The target is an Nlp-family transcriptional regulator from Gammaproteobacteria.

Target sequence: MSKQKAHSNQDWHRQDVLAEIRKKGVSLAELGRHHGYENPTTLYNVFKAPYPKVEKIIAEFLGTKPEAIWPSRYVNKGVSKFSTTTVSTQQQVA

Starting nanobody, numbered sequentially along the chain: DVQLVESGGGLVQPGGSLRLSCAASESIFSKYAMAWYRQGPGEQRELVAVIFSDGVTLYADSVKGRFTISRDNAKNMVYLLMSNLRPEDTAVYYCNRSIHGPWGQGTQVTVSS

The two are predicted to dock like this:
């Protein structure tokens, strides 16, 4: 009972996200290159800090919503706490 | 409540073409990346092509230059135009947004040598 209620507020572990991408036969680096990111480390920044653009790309590829993967980063149904182009790696405000 | 129906498969000679269709029962189709997968005899299901909601596409190396994925969000349809077909393209083809299902029955493509 308590696990179901807390489940929606738990971010996926980084390795679980990467594993799901690899199960579809693509690396995160390949996914980034198809979206115009030549540097593979760019997409990995999503695991260090909120990055709504990359969150959307990954979630769409996995067939889900970004708030299902990173519930701590979203308020209301799918509204990012960080929906700005000026998001830094350390700007996580409650 | 999501039902996926694949169609357009058949028997074709090498070098031929087919156009597969995927119909979804639900309009949320337009918010997700949609993909075609295929499964040959005794093989695992493999990714063939992806189309994102913004139109970005991704193709497996084995089909690049021969297959084209497209979508019509107004009709909740995804298509796979297959050209220059080869015997190794023989498989059941499935559309989906998630490898975890639900899966449709698929559509059989057979390329006879």
């Amino acid at each position: 009972m308590s696990k179901q209620k807390a489940h929606s507020n738990q971010d996926w572990h980084r390795q679980d996200v990467l594993a799901e991408i690899r199960k579809k036969g693509v690396s995160l680096a390949e996914l980034g290159r198809h979206h115009g990111y030549e540097n593979p480390t760019t997409l990995y920044n999503v695991f260090k800090a909120p990055y709504p653009k990359v969150e959307k790309i990954i979630a769409e590829f996995l067939g889900t919503k970004p708030e299902a993967i990173w519930p701590s980063r979203y308020v209301n149904k799918g509204v990012s706490k960080f929906s700005t182009t000026t998001v830094s790696t350390q700007q996580q405000v409650a | 409540d999501v039902q996926l129906v694949e169609s357009g498969g058949g028997l074709v000679q090498p070098g031929g073409s087919l156009r597969l269709s995927c119909a979804a029962s639900e309009s949320i189709f337009s918010k997700y990346a949609m993909a075609w997968y295929r499964q040959g005899p005794g093989e695992q299901r493999e990714l063939v092509a992806v189309i994102f909601s913004d139109g970005v596409t991704l193709y497996a190396d084995s089909v690049k230059g021969r297959f084209t994925i497209s979508r019509d969000n107004a009709k909740n349809m995804v298509y796979l135009l297959m050209s220059n077909l080869r015997p190794e393209d023989t498989a059941v083809y499935y559309c989906n947004r998630s490898i975890h299902g639900p899966w449709g029955q698929g559509t059989q493509v057979t390329v006879s040598s």

Every structure and binding outcome here is a computational prediction, and none comes from an assay.

The binder's Y32, in CDR1, lies against target loop residues G63, T64 and K65, while its F52, in CDR2, packs against target helix residues L31, H35, E60 and F61. Would Y32E/F52Y be predicted to beat the baseline, which for now is the starting design?

No, it would probably fall far short. No reliable bound structure emerges. Glutamate brings a negative charge near target E60, and tyrosine adds a hydroxyl to a partly nonpolar site, so either replacement could be responsible.

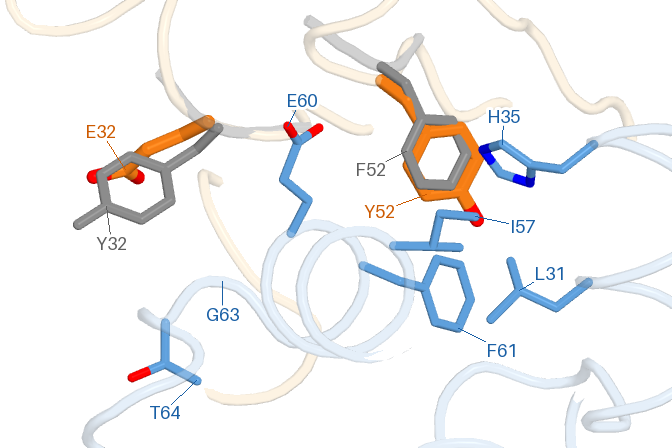
Y32E/F52Y overlaid on the earlier pose near target L31, H35, F61 and G63, with old side chains gray, new ones orange and target residues blue. The close-ups each come from a single predicted structure, whose polar contacts are dashed; the text follows the consensus of the predictions, so the two can differ.

Binder Y32 covers the target's G63 loop, and S53, in CDR2, hydrogen-bonds to target E60 through both backbone and side chain. Does Y32R/S53A make a better or a worse binder in the model?

A much worse one is predicted, with no dependable placement on the target. Alanine lacks serine's bonding hydroxyl, and arginine may sit poorly beside target K65.

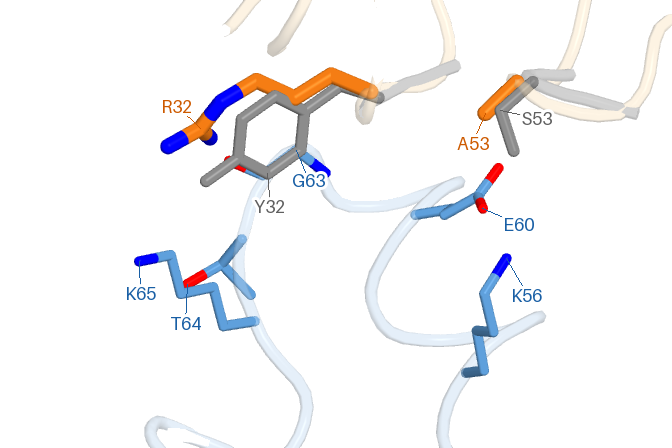
Y32R/S53A overlaid on the earlier pose near target E60, G63, T64 and K65.

Binder L58, in CDR2, touches target V26 and H34, and I99, in CDR3, rests on target K23 and K24. What affinity change is expected from L58Y/I99Y?

A large decrease is expected, and the binding mode becomes uncertain. Both replacements put a long aromatic side chain where a compact aliphatic one sat, which may crowd either patch.

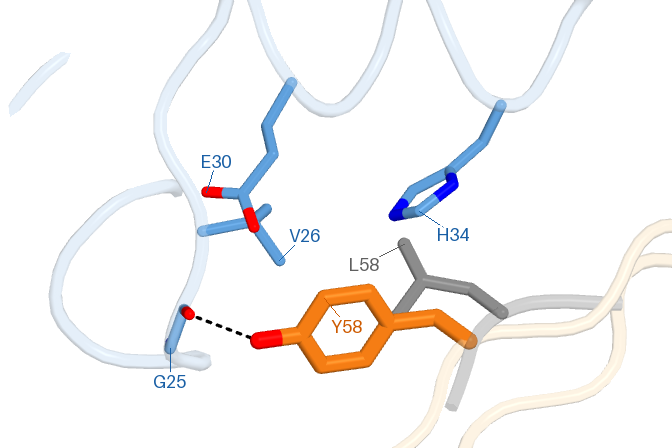
L58Y beside target V26, E30 and H34.

Binder A33, in CDR1, sits against target E60, next to where F52 meets target L31 and F61. Would A33N/F52L be expected to bind less well than the baseline?

Yes, far weaker binding is predicted, and no convincing complex forms in the model. Asparagine may need more room than alanine's place offers, while leucine may not span the surface that the phenyl ring covers.

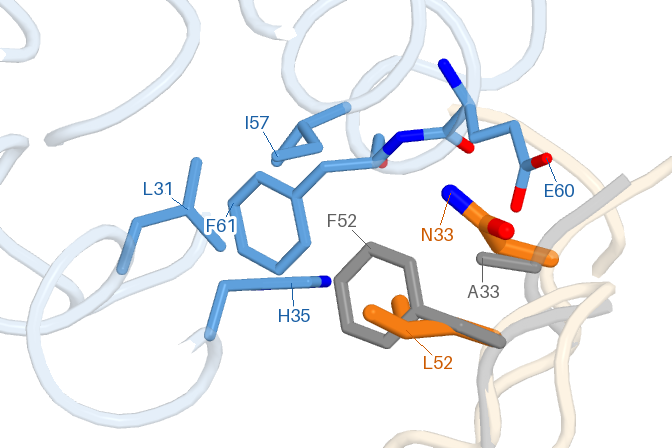
A33N/F52L overlaid on the earlier pose near target L31, H35, E60 and F61.

Binder A33 and S53 both engage target E60, by packing and hydrogen bonding respectively. Would A33G/S53T hurt the binder's modelled grip?

Yes, the predicted grip weakens sharply, leaving no trustworthy pose. Glycine removes a packing methyl and loosens the backbone, whereas threonine keeps a hydroxyl but adds a branch. This trial alone cannot separate the two effects.

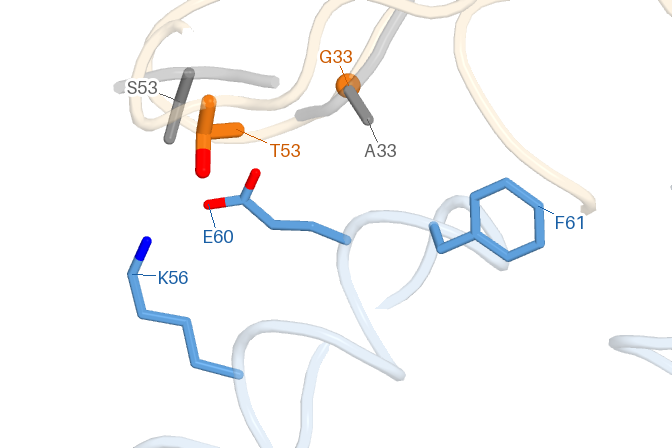
A33G/S53T overlaid on the earlier pose near target K56, E60 and F61.

Binder K31, in CDR1, only grazes target E60, and R97, in CDR3, leans on target G63. If K31I/R97F were built, would it beat the baseline?

Most likely yes, by the prediction, and it becomes the new baseline. I31 still only grazes E60, while F97 makes a backbone hydrogen bond to target K24. Shedding two positive charges may suit a surface bearing several lysines, or the loops may settle differently, since the new bond does not use the phenyl ring. Neither replacement can take sole credit.

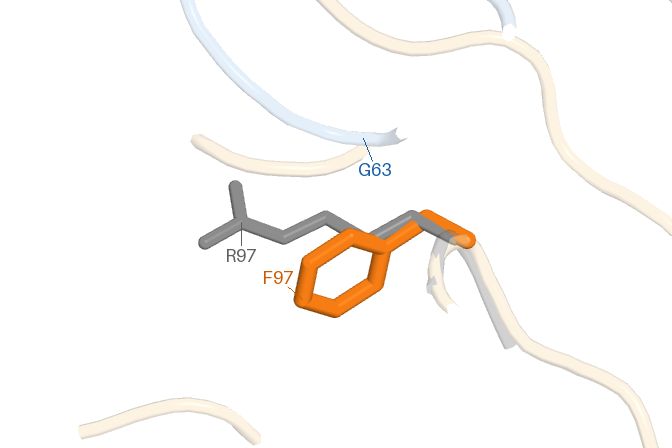
R97F beside target G63.

Binder I31 has only a glancing contact with target E60, whereas F52 is bedded among target L31, H35, E60 and F61. Is I31G/F52R a change for better or worse?

For much worse, in the prediction, which finds no settled binding mode. Arginine could in principle pair with E60, but placing a charge against L31 and F61 is probably costly. Glycine may also slacken CDR1.

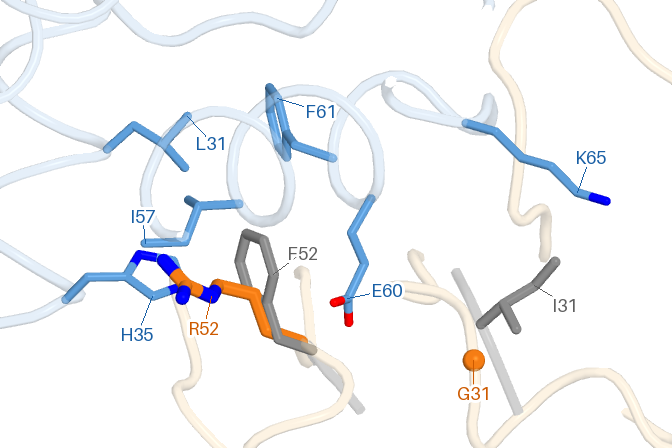
I31G/F52R overlaid on the earlier pose near target L31, H35, E60 and F61.

In this baseline, binder Y32 rests on target G63 and T64, and A33 both packs against target E60 and shares a backbone-to-backbone hydrogen bond with it. How is Y32V/A33R expected to change affinity?

A steep drop is expected, with no credible docking. Backbones this close probably leave little room for arginine, whatever its attraction to glutamate, and valine offers the loop less surface than tyrosine does.

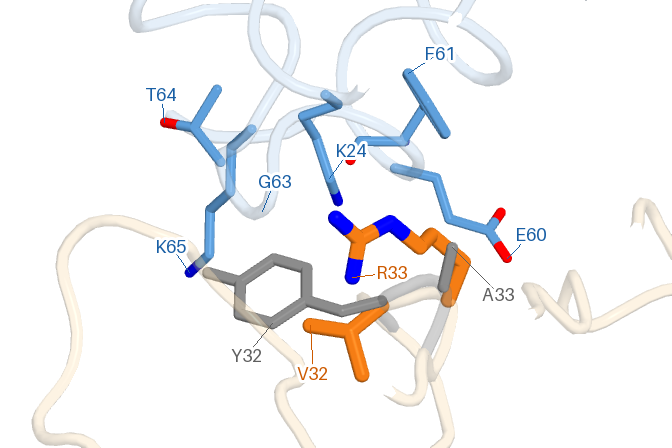
Y32V/A33R overlaid on the earlier pose near target E60, F61, G63 and T64.

Binder V56, in CDR2, touches target H34 and H35, and L58 bridges target V26 and H34. Should V56I/L58A be expected to bind more weakly than the baseline?

Yes, much more weakly, and the model cannot place it with confidence. Alanine probably leaves a gap at V26 that a larger residue two positions away cannot fill, though isoleucine might itself crowd the histidines.

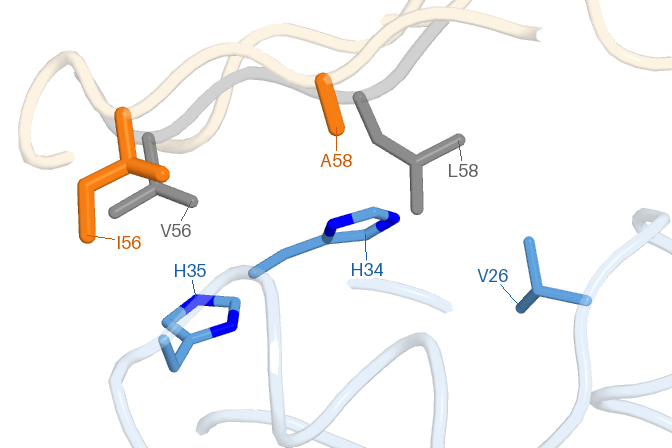
V56I/L58A beside target V26, H34 and H35.

With binder A33 tucked against target E60 and L58 against target V26 and H34, would A33I/L58V loosen the binder's predicted hold?

Yes, a severe weakening is predicted, without a reliable complex. Both replacements are hydrophobic, so shape is the likelier problem: isoleucine adds bulk at a close approach, and valine shortens the reach toward V26.

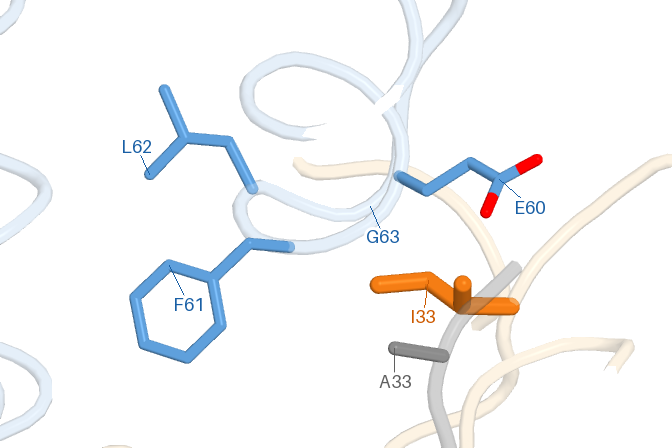
A33I beside target E60, F61, L62 and G63.

Binder S30, in CDR1, makes no lasting contact with the target, while S53 hydrogen-bonds to target E60. Would S30G/S53T outdo the baseline?

Most likely yes: predicted binding improves, and both replacements are carried forward. T53 keeps the hydrogen bonds and now also packs against E60, plausibly through its extra methyl. G30 still makes no steady contact but could help by changing the loop's shape. Threonine can evidently be accommodated here, which casts suspicion on glycine in the earlier A33G/S53T trial, although the baselines differ.

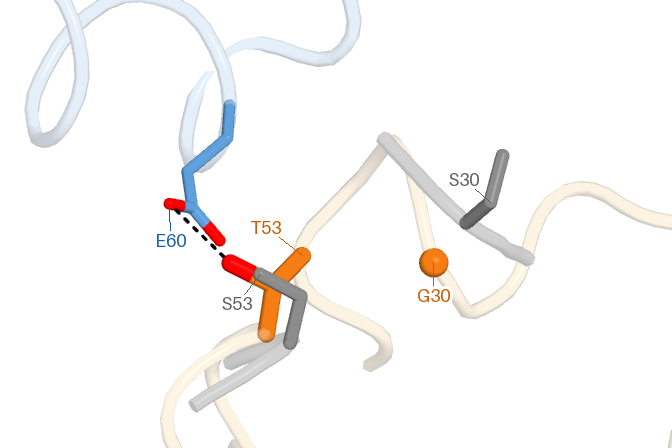
S30G/S53T, with target E60 shown.

Binder V56 lies on target H34 and H35, and I99 now rests on target K24 alone. Is V56T/I99V predicted to give a better or a worse binder?

A far worse one is predicted, even though T56 and V99 touch the same target residues as before. The contacts therefore do not explain the loss. Both replacements reduce nonpolar surface, one by swapping a methyl for a hydroxyl and the other by dropping a carbon, which may matter.

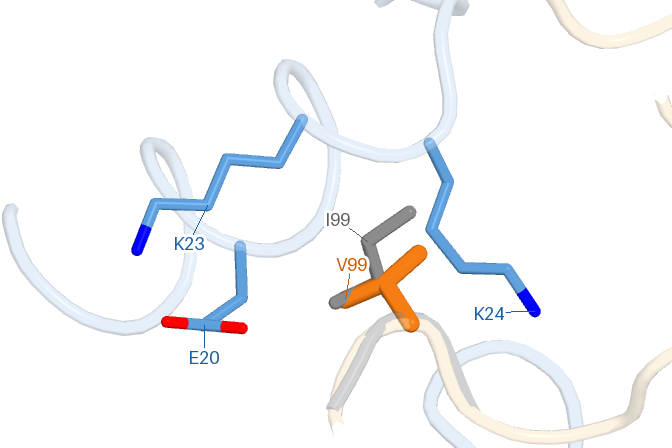
I99V beside target E20, K23 and K24.

Binder F52 fills the site formed by target L31, H35, E60 and F61, while D54, also in CDR2, just brushes target H35. What should F52W/D54G do to computed affinity?

It is predicted to lower it greatly, and no firm pose is found. Tryptophan may be too large for a site that fits phenylalanine, and glycine could make the loop less ordered.

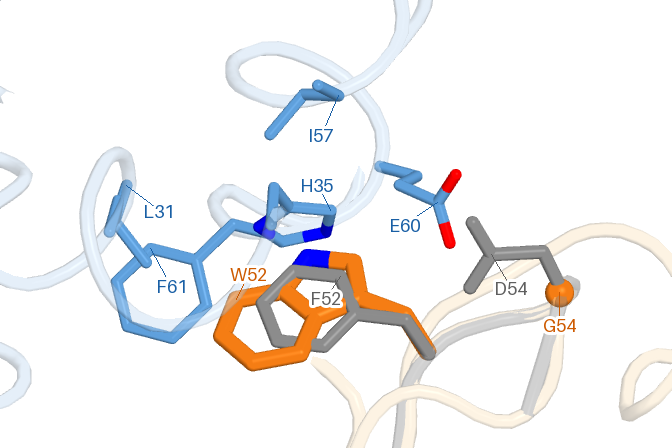
F52W/D54G overlaid on the earlier pose near target L31, H35, E60 and F61.

Binder Y32 covers target G63 and T64, and H100, in CDR3, hydrogen-bonds to target E20. Is Y32D/H100R expected to bind less well than the baseline?

Yes, much weaker binding is predicted, with the bound arrangement in doubt. Aspartate gives up the ring's broad surface. Arginine suits E20 in charge, but its length or the nearby target K23 and K24 could work against it; its own effect remains unknown.

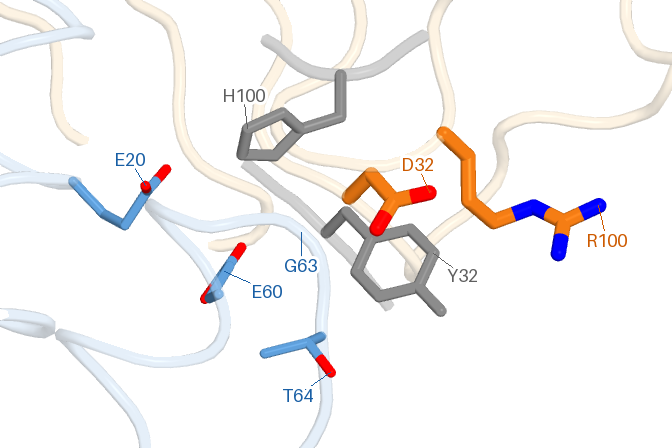
Y32D/H100R beside target E20, E60, G63 and T64.

Binder A33 sits close against target E60, and L58 reaches target V26 and H34. Would A33E/L58V harm predicted binding?

Yes, heavily, according to the model, which yields no dependable complex. Glutamate would bring both bulk and a like charge up to E60. L58V appears in a second losing pair, but again with a partner that could account for the loss.

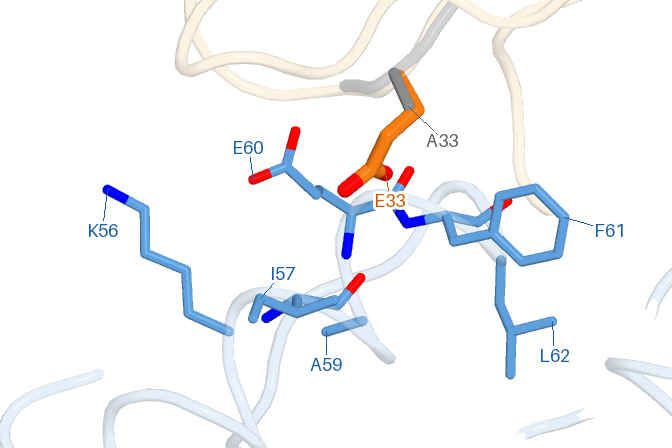
A33E overlaid on the earlier pose near target K56, E60 and F61.

Binder D54 skims target H35, and I99 packs against target K24. If D54S/I99L were made, would it surpass the baseline?

Most likely yes, as computed, and it takes over as the baseline. S54 remains at the fringe of H35, while L99 contacts both K23 and K24. Leucine branches farther from the backbone than isoleucine and may lie better along the lysines' hydrocarbon stems. Removing the charge at position 54 could contribute too.

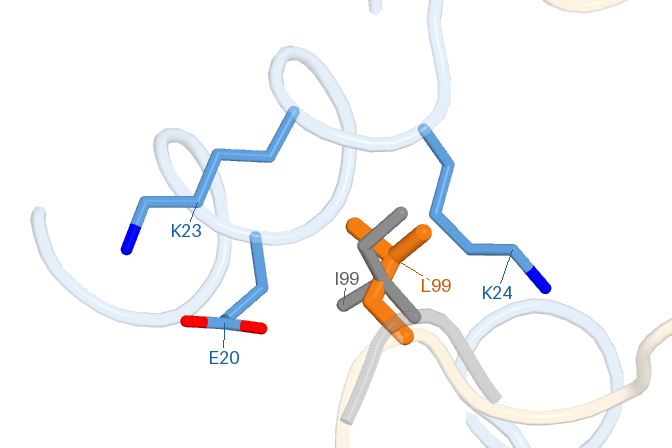
I99L beside target E20, K23 and K24.

Binder F52 contacts target L31, H35, E60 and F61, and L58 contacts the neighboring target V26 and H34. Does F52R/L58Y leave the binder better or worse?

Far worse, in the prediction, and without a convincing pose. Each replacement has already appeared in a losing pair, and together they probably disturb nonpolar packing in CDR2, through charge at one position and bulk at the other.

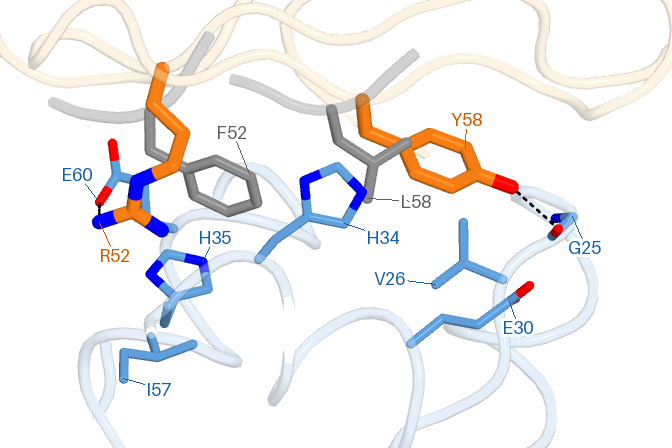
F52R/L58Y beside target V26, H34, H35 and E60.

Binder V50, in CDR2, packs against target F61, and L58 against target V26 and H34. What change in affinity is expected for V50W/L58V?

A large decrease is expected, and the binder's position becomes unclear. Tryptophan could stack on a phenylalanine given room, but in valine's place it may push the proteins apart. The shorter side chain at 58 may add to the loss.

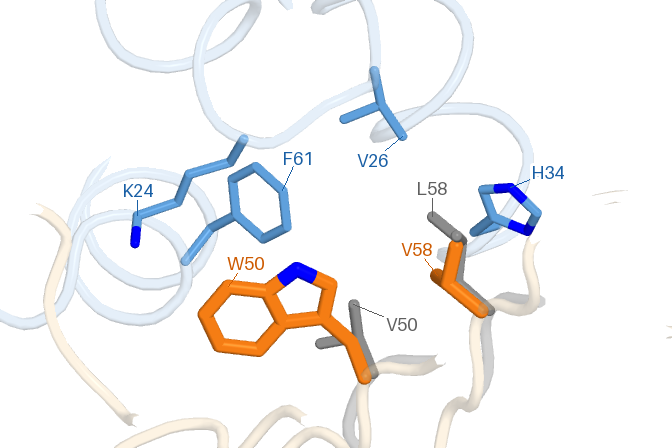
V50W/L58V beside target K24, V26, H34 and F61.

Binder Y32 lies over target G63 and T64, and S54 lightly touches target H35. Would Y32N/S54T be expected to trail the baseline?

Yes, far weaker binding is predicted, with no secure pose. The threonine is a modest change at a marginal contact, so losing the tyrosine ring is the likelier cause, although the trial does not isolate it.

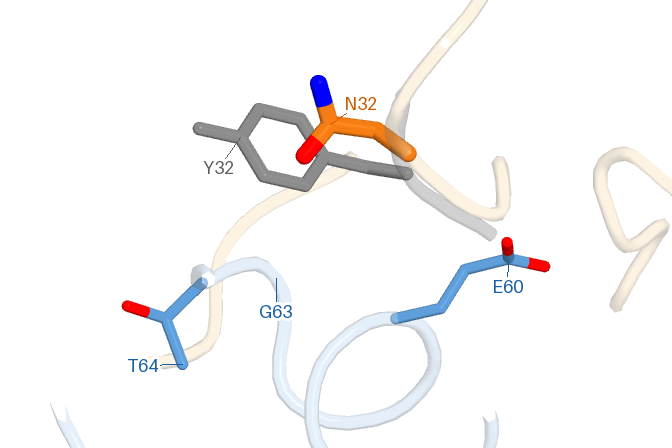
Y32N beside target E60, G63 and T64.

The best design overall carries S30G/K31I/S53T/D54S/R97F/I99L. It has a confidently modelled interface and is predicted to bind far better than the starting nanobody.

Final sequence: DVQLVESGGGLVQPGGSLRLSCAASESIFGIYAMAWYRQGPGEQRELVAVIFTSGVTLYADSVKGRFTISRDNAKNMVYLLMSNLRPEDTAVYYCNFSLHGPWGQGTQVTVSS

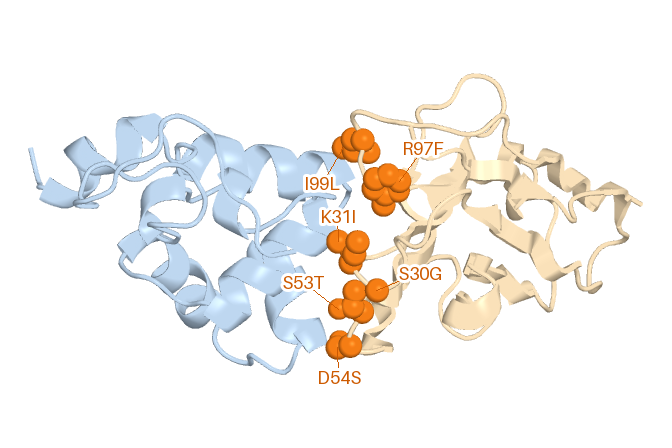
The final complex, with the target pale blue, the binder pale orange and side chains that differ from the start as orange spheres.

What, then, does this target want from a binder? The predictions favor closely fitted nonpolar side chains in CDR2: F52 against target L31, H35, E60 and F61, V50 on target F61, V56 on target H34 and H35, and L58 on target V26 and H34. Target E60 is best served by a small A33, whose backbone bonds to it, and by T53, which both hydrogen-bonds and packs. The target's G63 loop appears to prefer the broad ring of Y32.

In CDR3, the predictions favor an uncharged F97, whose backbone bonds to target K24 and G63, and L99 along target K23 and K24. H100 supplies a hydrogen bond to target E20, and framework L47 packs against target G25.

They disfavor added bulk or charge at binder positions 33 and 52, loss of the ring at 32, and either shrinking or enlarging L58. Because replacements always come in pairs, these are patterns across trials rather than proof for any single position. The predicted gains all leave Y32, A33, F52 and L58 intact and adjust the residues around them.